# Refining a minibinder against a Desulfosporosinus protein

Target sequence: MVIAIASIGGEISPHFGHSDGCMIYSLANQELTVNEFVNNPLARIKQGLFRQNHGKDNCSCRFFAEFLLHEIQFDVLVTGHIGDAASQLLSRRGVEVIANTKGNISDYLREYISKKGLTCPAFALS

Starting binder sequence: QNPSASAEEEIREILEEMKEDKKMIKRLKRFYRSLAKSGDGDSEEKKELLEFLKEMMKELEKMYEELKKEFRQQQ

Backbone model:
Amino acid sequence: MVIAIASIGGEISPHFGHSDGCMIYSLANQELTVNEFVNNPLARIKQGLFRQNHGKDNCSCRFFAEFLLHEIQFDVLVTGHIGDAASQLLSRRGVEVIANTKGNISDYLREYISKKGLTCPAFALS
Amino acid sequence: QNPSASAEEEIREILEEMKEDKKMIKRLKRFYRSLAKSGDGDSEEKKELLEFLKEMMKELEKMYEELKKEFRQQQ
């Protein structure tokens, strides 16, 4: 199982489309490992272009959802707010969307693993 | 605040940013081609996404060229 967590500064991003990117985790054989970080291209551009193209707020979420689906295979997305169109796109592609989440990523993963009745070796989580 | 970072460190940071930006541009170009080739190429949503992507790539290429200029000025 592959879990993508929208990230900003080590925290779960309050807005999927405005995240720095996604931390990618693999959960296999009851072990959680960090795979990679997928950068959000929009984080690099700094908003100047997209401010001039007003009325495209949903484009950031839809773009990043499509970009992620192109770059990696994942089963779960964890994020703060995400636009309805992007959420529906991901769900149609078989991705479970866990929206409106906040807080520290490590704390969230600890709770997620606990709720699933799984064990996580300390070295794998750090 | 330390403005005394060595010129070598600044050059290294610029080169890393250029490398990462170039990788991102390549990924976006591959994504653009994939979207352009996909089945129903005439949907309004797909056209909007393709145009959004073109504007993003144009902006990133402009930033890359600015980094190249900055790199030359550090030489």

The target was a dinitrogenase iron-molybdenum cofactor biosynthesis domain-containing protein from Desulfosporosinus, possibly just one domain of it. The 75-residue binder laid two helices across a mostly helical site. There, target Pro41, Leu42, Ile45, Phe50, Phe63 and Phe67 formed a hydrophobic patch, bordered by target Arg44, Lys46, Arg62, Glu66, His70 and Glu71.

All structures and binding outcomes here were computed, not measured. Each design mutated the parent sequence, meaning the best binder so far, and its mutations were carried forward only if predicted binding improved.

## The polar rim

Arg30Ser shortened a binder residue in the first helix that only grazed target His70. Predicted affinity stayed at the level of the parent sequence. Serine grazed the same histidine, suggesting that the long side chain had added little.

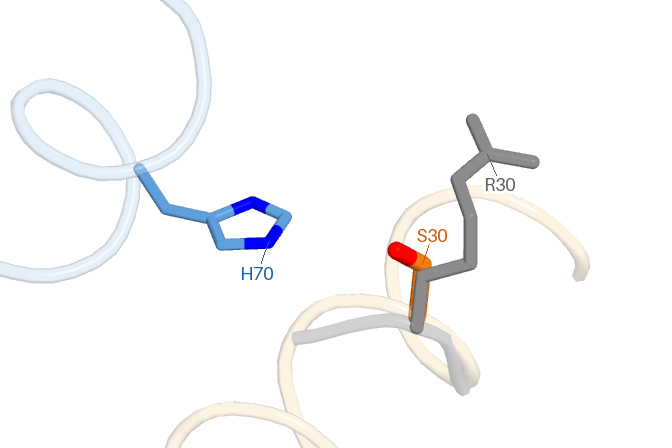
Arg30Ser beside target His70, with the old side chain in gray, the new one in orange and the target in blue. In every panel, a dashed line is a polar contact in that particular model; a bond that most other predictions lack is treated as absent in the text.

Leu49Thr, in the second helix, replaced a leucine resting against target Phe63 and Glu66. Modelled binding was on par with that of the parent sequence. Threonine hydrogen-bonded to target Arg62 and Glu66, perhaps compensating for lost hydrophobic packing.

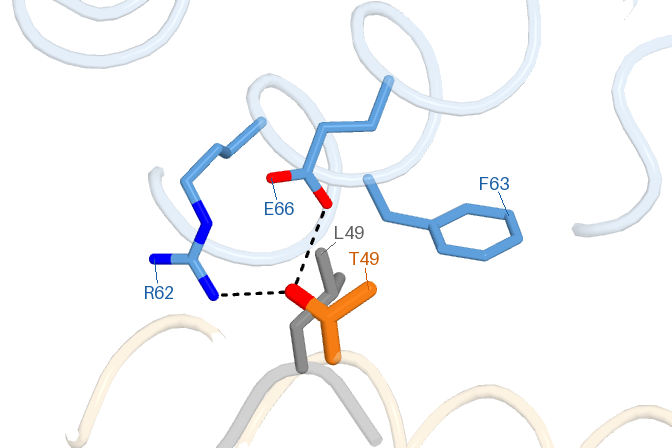
Leu49Thr with target Arg62, Phe63 and Glu66.

## The hydrophobic patch

Leu28Met+Leu49Ile+Leu60Asn changed three binder leucines. The first had touched target Pro41, Phe63 and Phe67, the second target Phe63 and Glu66, and the third target Arg44 and Ile45. With these mutations, binding was expected to weaken sharply. No reliable bound arrangement emerged, so contacts could not explain the loss or single out a culprit.

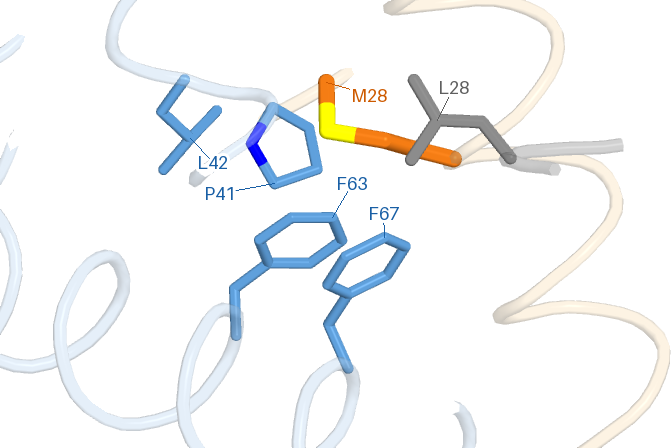
Leu28Met with target Pro41, Leu42, Phe63 and Phe67.

Phe31Tyr added a hydroxyl to a first-helix ring lying against target Phe63, Glu66, Phe67 and His70. This variant was a weaker predicted binder than the parent sequence. Tyrosine lost target Phe63 while keeping the other partners, possibly because the ring shifted to accommodate its polar tip.

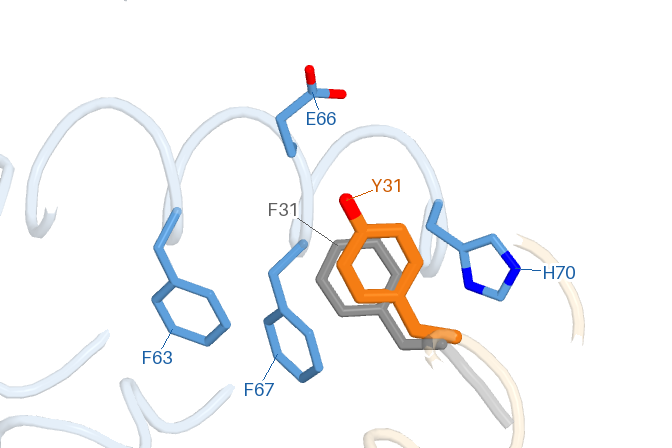
Phe31Tyr with target Phe63, Glu66, Phe67 and His70.

Asp21Trp+Met56Leu+Met63Gln spanned both helices. Binder Asp21 had formed a salt bridge with target Arg44, which binder Met63 also touched, while binder Met56 sat among target Pro41, Leu42, Ile45, Phe50 and Phe63. Computed affinity was essentially retained. Tryptophan leaned on target Arg44 without the salt bridge, leucine lost target Pro41, and glutamine hydrogen-bonded to the backbone of target Lys46. Gains and losses may have cancelled.

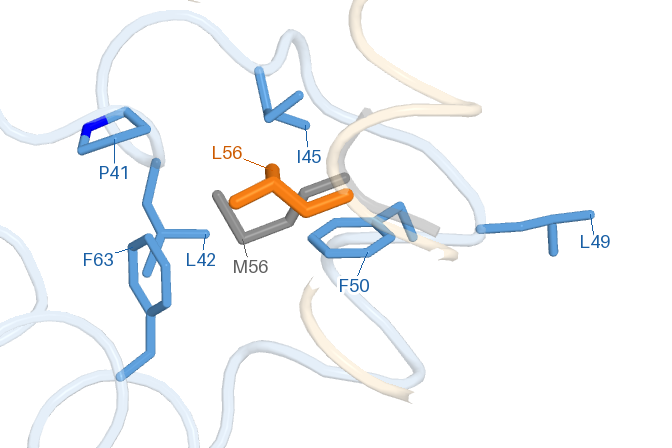
Met56Leu among target Pro41, Leu42, Ile45, Phe50 and Phe63.

Phe52Tyr extended a second-helix ring that contacted target Leu42, Phe50, Cys59 and Phe63. Predicted binding roughly matched that of the parent sequence. Tyrosine kept those partners and reached target His54, so the hydroxyl apparently fitted without adding much.

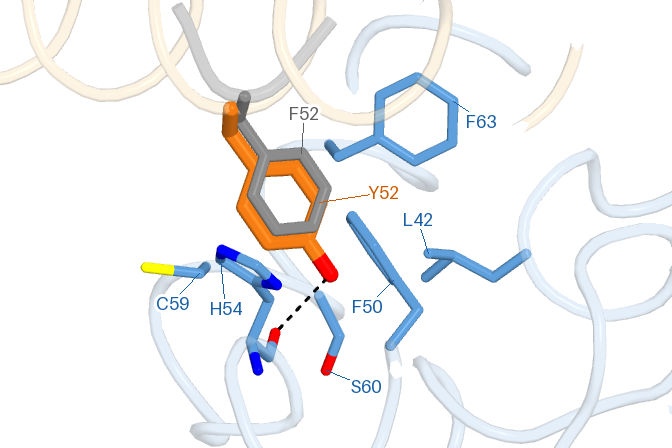
Phe52Tyr with target Leu42, Phe50, His54, Cys59 and Phe63.

Leu28Asn+Glu48Ser+Leu60Asp introduced small polar side chains. Binder Leu28 had covered target Pro41, Phe63 and Phe67, binder Glu48 had paired with target Arg62, and binder Leu60 had touched target Arg44 and Ile45. Once these were applied, the modelled grip weakened. The binder sat differently, with asparagine only brushing target Pro41 and Phe67, serine lacking a steady partner, and aspartate forming a salt bridge with target Arg44. Lost hydrophobic cover was a plausible cause, though no mutation was isolated.

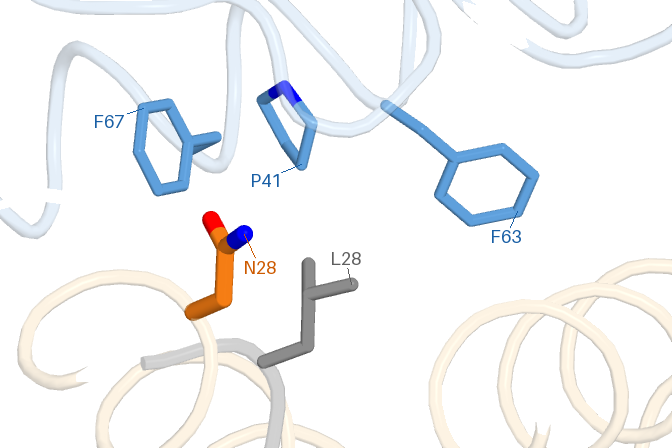
Leu28Asn with target Pro41, Phe63 and Phe67.

Met56Phe put a rigid ring where methionine had nestled among target Pro41, Leu42, Ile45, Phe50 and Phe63. The variant was predicted to bind less well than the parent sequence. Both the new ring and binder Leu28 lacked contact with target Phe63. This hollow probably suited an aliphatic chain better than a broad aromatic one.

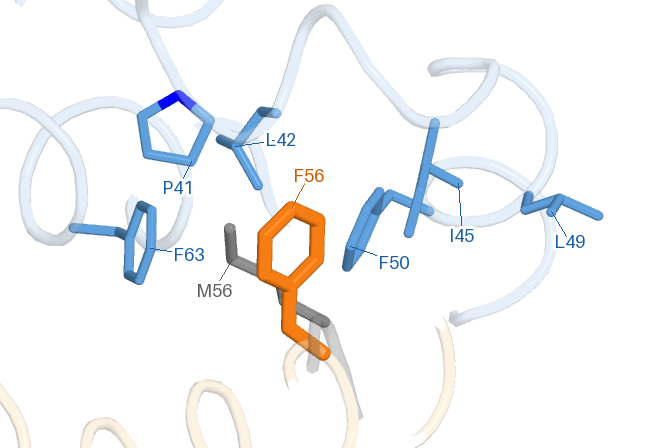
Met56Phe among target Pro41, Leu42, Ile45, Phe50 and Phe63.

Phe52Val shrank the side chain spanning target Leu42, Phe50, Cys59 and Phe63. Predicted affinity diminished. Valine reached only target Phe63, and binder Asp21, Leu28 and Met56 also lost some packing. Hydrophobicity without reach seemed insufficient here.

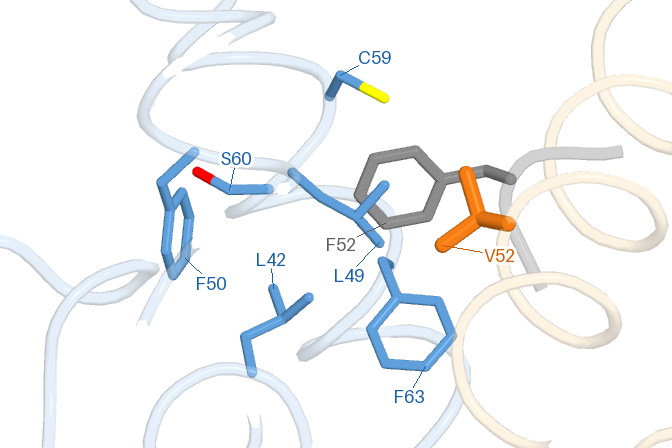
Phe52Val with target Leu42, Phe50, Cys59 and Phe63.

## Along the target helix from Cys59 to Glu71

Glu20Ala+Arg27Lys+Ser34Arg altered the first helix. Binder Glu20 had no steady target partner, binder Arg27 formed a salt bridge with target Glu71, and binder Ser34 skimmed target His70. Computed binding was better, and this design became the parent sequence. Alanine made no lasting contact, lysine kept the salt bridge and also packed against target Glu71, and arginine lay against target His70. Closer packing at the rim may have helped, but the credit could not be divided.

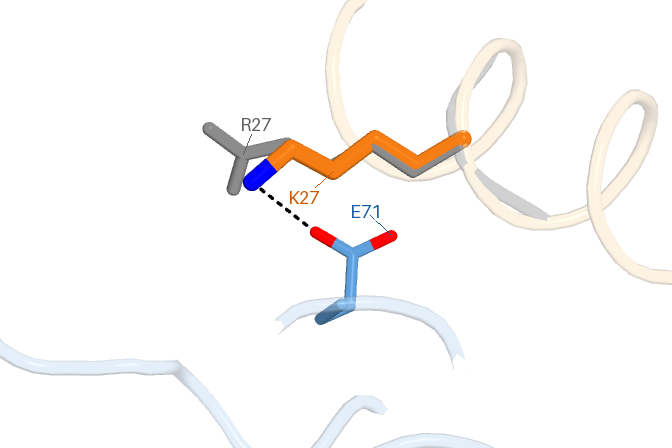
Arg27Lys beside target Glu71.

Phe52Glu placed a charge where the ring now touched target Leu42, Phe50, His54, Cys59 and Phe63. With this mutation, binding was expected to weaken greatly. Glutamate retained only target Phe50. It likely sacrificed packing while paying to strip water from a carboxylate in nonpolar surroundings.

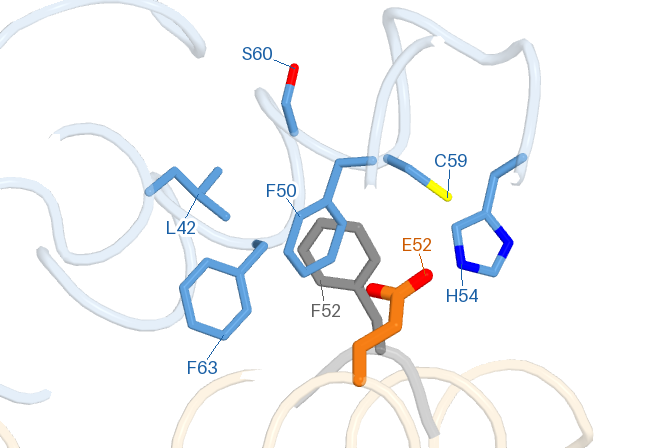
Phe52Glu with target Leu42, Phe50, His54, Cys59 and Phe63.

Leu53Thr replaced a second-helix leucine that leaned on target Phe63. The variant was a stronger predicted binder and became the parent sequence. Threonine scarcely reached that ring, while binder Glu48 regained its salt bridge with target Arg62. The smaller residue may have let the helix settle, since its own contacts did not explain the gain.

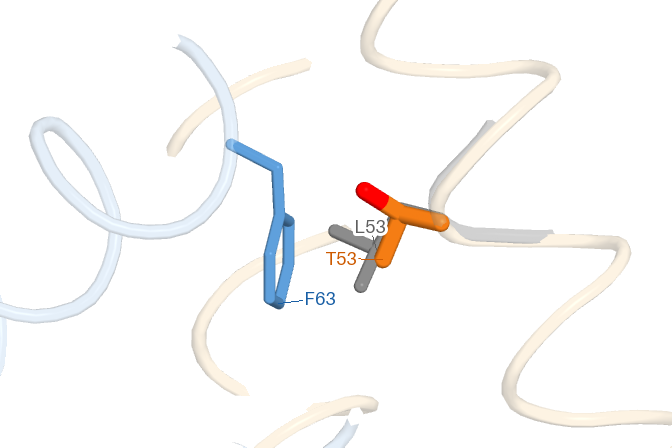
Leu53Thr beside target Phe63.

## The target loop around Lys46

Met63Gln, this time alone, replaced the second-helix methionine resting on target Arg44. Predicted affinity improved, and the mutation joined the parent sequence. Glutamine hydrogen-bonded to the backbone of target Arg44 and Lys46 and packed against target Ile45 and Lys46, although binder Phe52 traded target Leu42 and Phe50 for target His54. The amide probably satisfied exposed backbone groups as methionine could not. Its earlier companions, Asp21Trp+Met56Leu, may have masked this benefit, though the parent sequence had also changed.

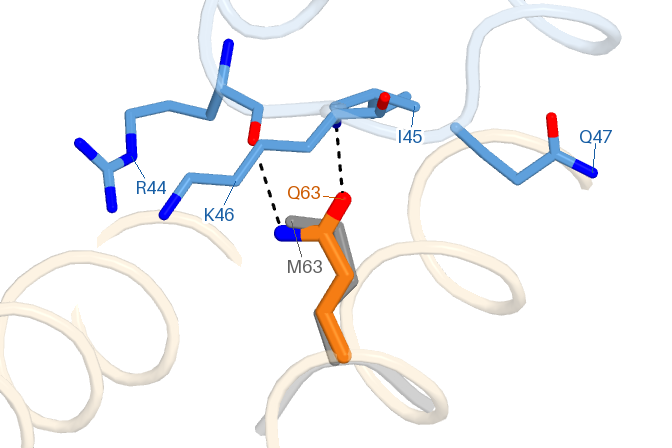
Met63Gln with target Arg44, Ile45, Lys46 and Gln47.

## Around target His70 and Arg62

Phe31Leu removed the ring contacting target Phe63, Glu66, Phe67 and His70. Modelled binding was comparable to that of the parent sequence. Leucine lost target Glu66 but, unlike tyrosine, kept target Phe63, suggesting that nonpolar character mattered more than aromaticity.

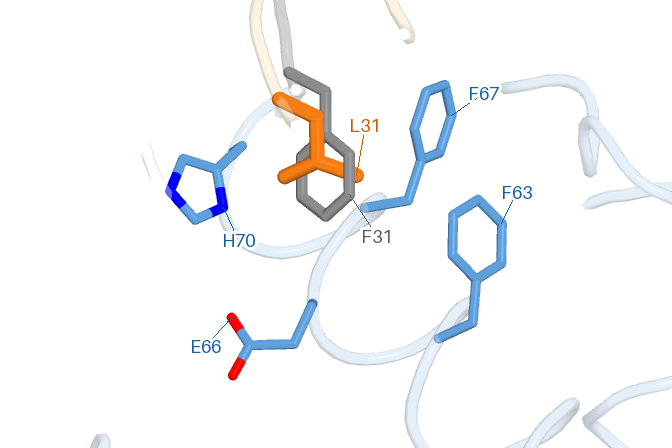
Phe31Leu with target Phe63, Glu66, Phe67 and His70.

Arg30Ser returned in a setting where the arginine formed a salt bridge with target Glu71. Binding was expected to persist about unchanged. Serine gave up the bridge and merely brushed target His70. Binder Lys27 also paired with target Glu71, which may have made the arginine dispensable.

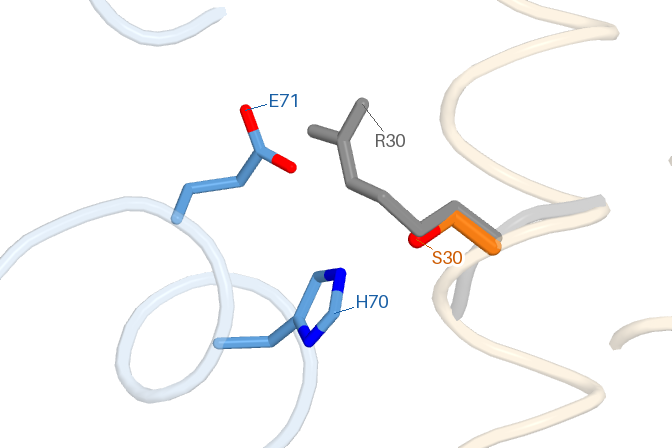
Arg30Ser with target His70 and Glu71.

Arg30Ser+Phe31Leu+Leu49Thr combined mutations previously tried singly. The arginine had paired with target Glu71, the phenylalanine had touched target Phe63, Glu66, Phe67 and His70, and the leucine had met target Arg62, Phe63 and Glu66. This variant was much like the parent sequence in predicted binding. Serine hydrogen-bonded to target His70, binder Leu31 kept the ring's partners, and threonine hydrogen-bonded to target Arg62 while touching target Glu66. New polar contacts perhaps balanced those surrendered.

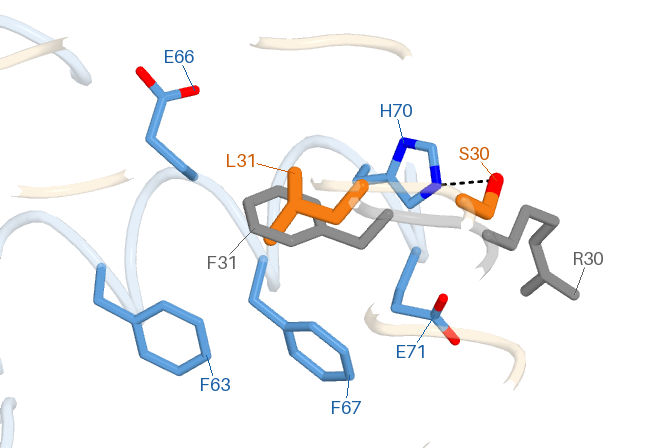
Phe31Leu and Arg30Ser with target Phe63, Glu66, Phe67, His70 and Glu71.

Glu45Asp shortened an acidic second-helix residue lying against target Arg62. Computed affinity held about steady. Aspartate formed a salt bridge with that arginine, but such pairs often yield little where water competes for both charges.

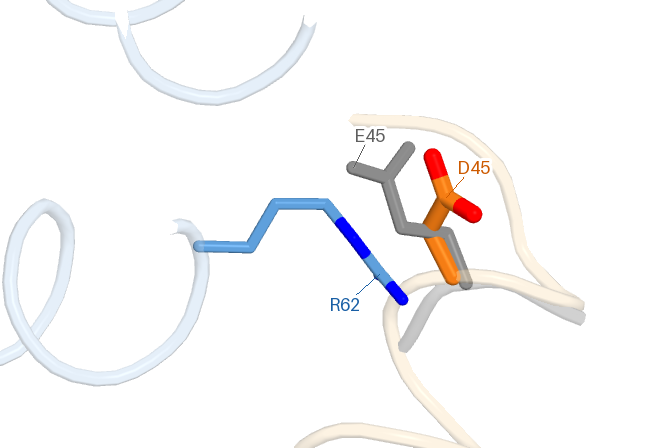
Glu45Asp beside target Arg62.

## The whole interface

The best design carried Glu20Ala+Arg27Lys+Ser34Arg+Leu53Thr+Met63Gln. It was predicted to bind far better than the starting binder, through a confidently modelled interface.

Final binder sequence: QNPSASAEEEIREILEEMKADKKMIKKLKRFYRRLAKSGDGDSEEKKELLEFTKEMMKELEKQYEELKKEFRQQQ

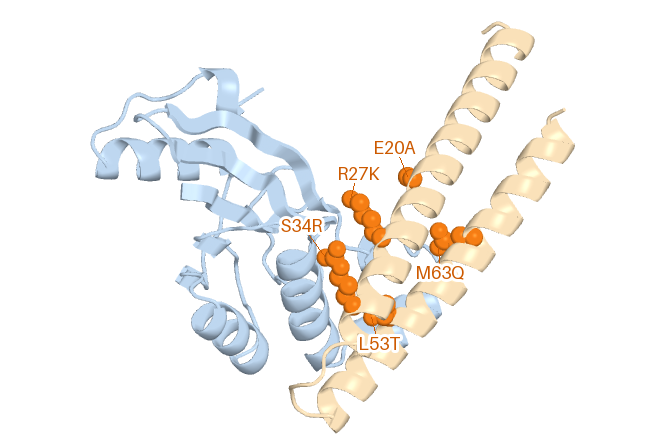
The final complex, with the target in pale blue, the binder in pale orange and the mutated side chains as orange spheres.

The predictions favored a nonpolar center, with binder Leu28, Phe31, Phe52, Met56 and Leu60 covering the target's hydrophobic patch. Binder position 52 did best with an aromatic ring, position 31 accepted phenylalanine or leucine, and position 56 preferred methionine to phenylalanine. Support for keeping binder Leu28 and Leu60 came only from combined mutations.

Around that center, they favored glutamine at binder position 63 to meet the target's backbone, threonine at 53 and, as a group, alanine at 20, lysine at 27 and arginine at 34. Binder Asp21, Lys27 and Glu48 complemented the rim's charges, while binder positions 30, 45 and 49 tolerated smaller polar residues. The binder changes to avoid were a short or acidic side chain at 52, tyrosine at 31, a bulky ring at 56, and combinations replacing both Leu28 and Leu60.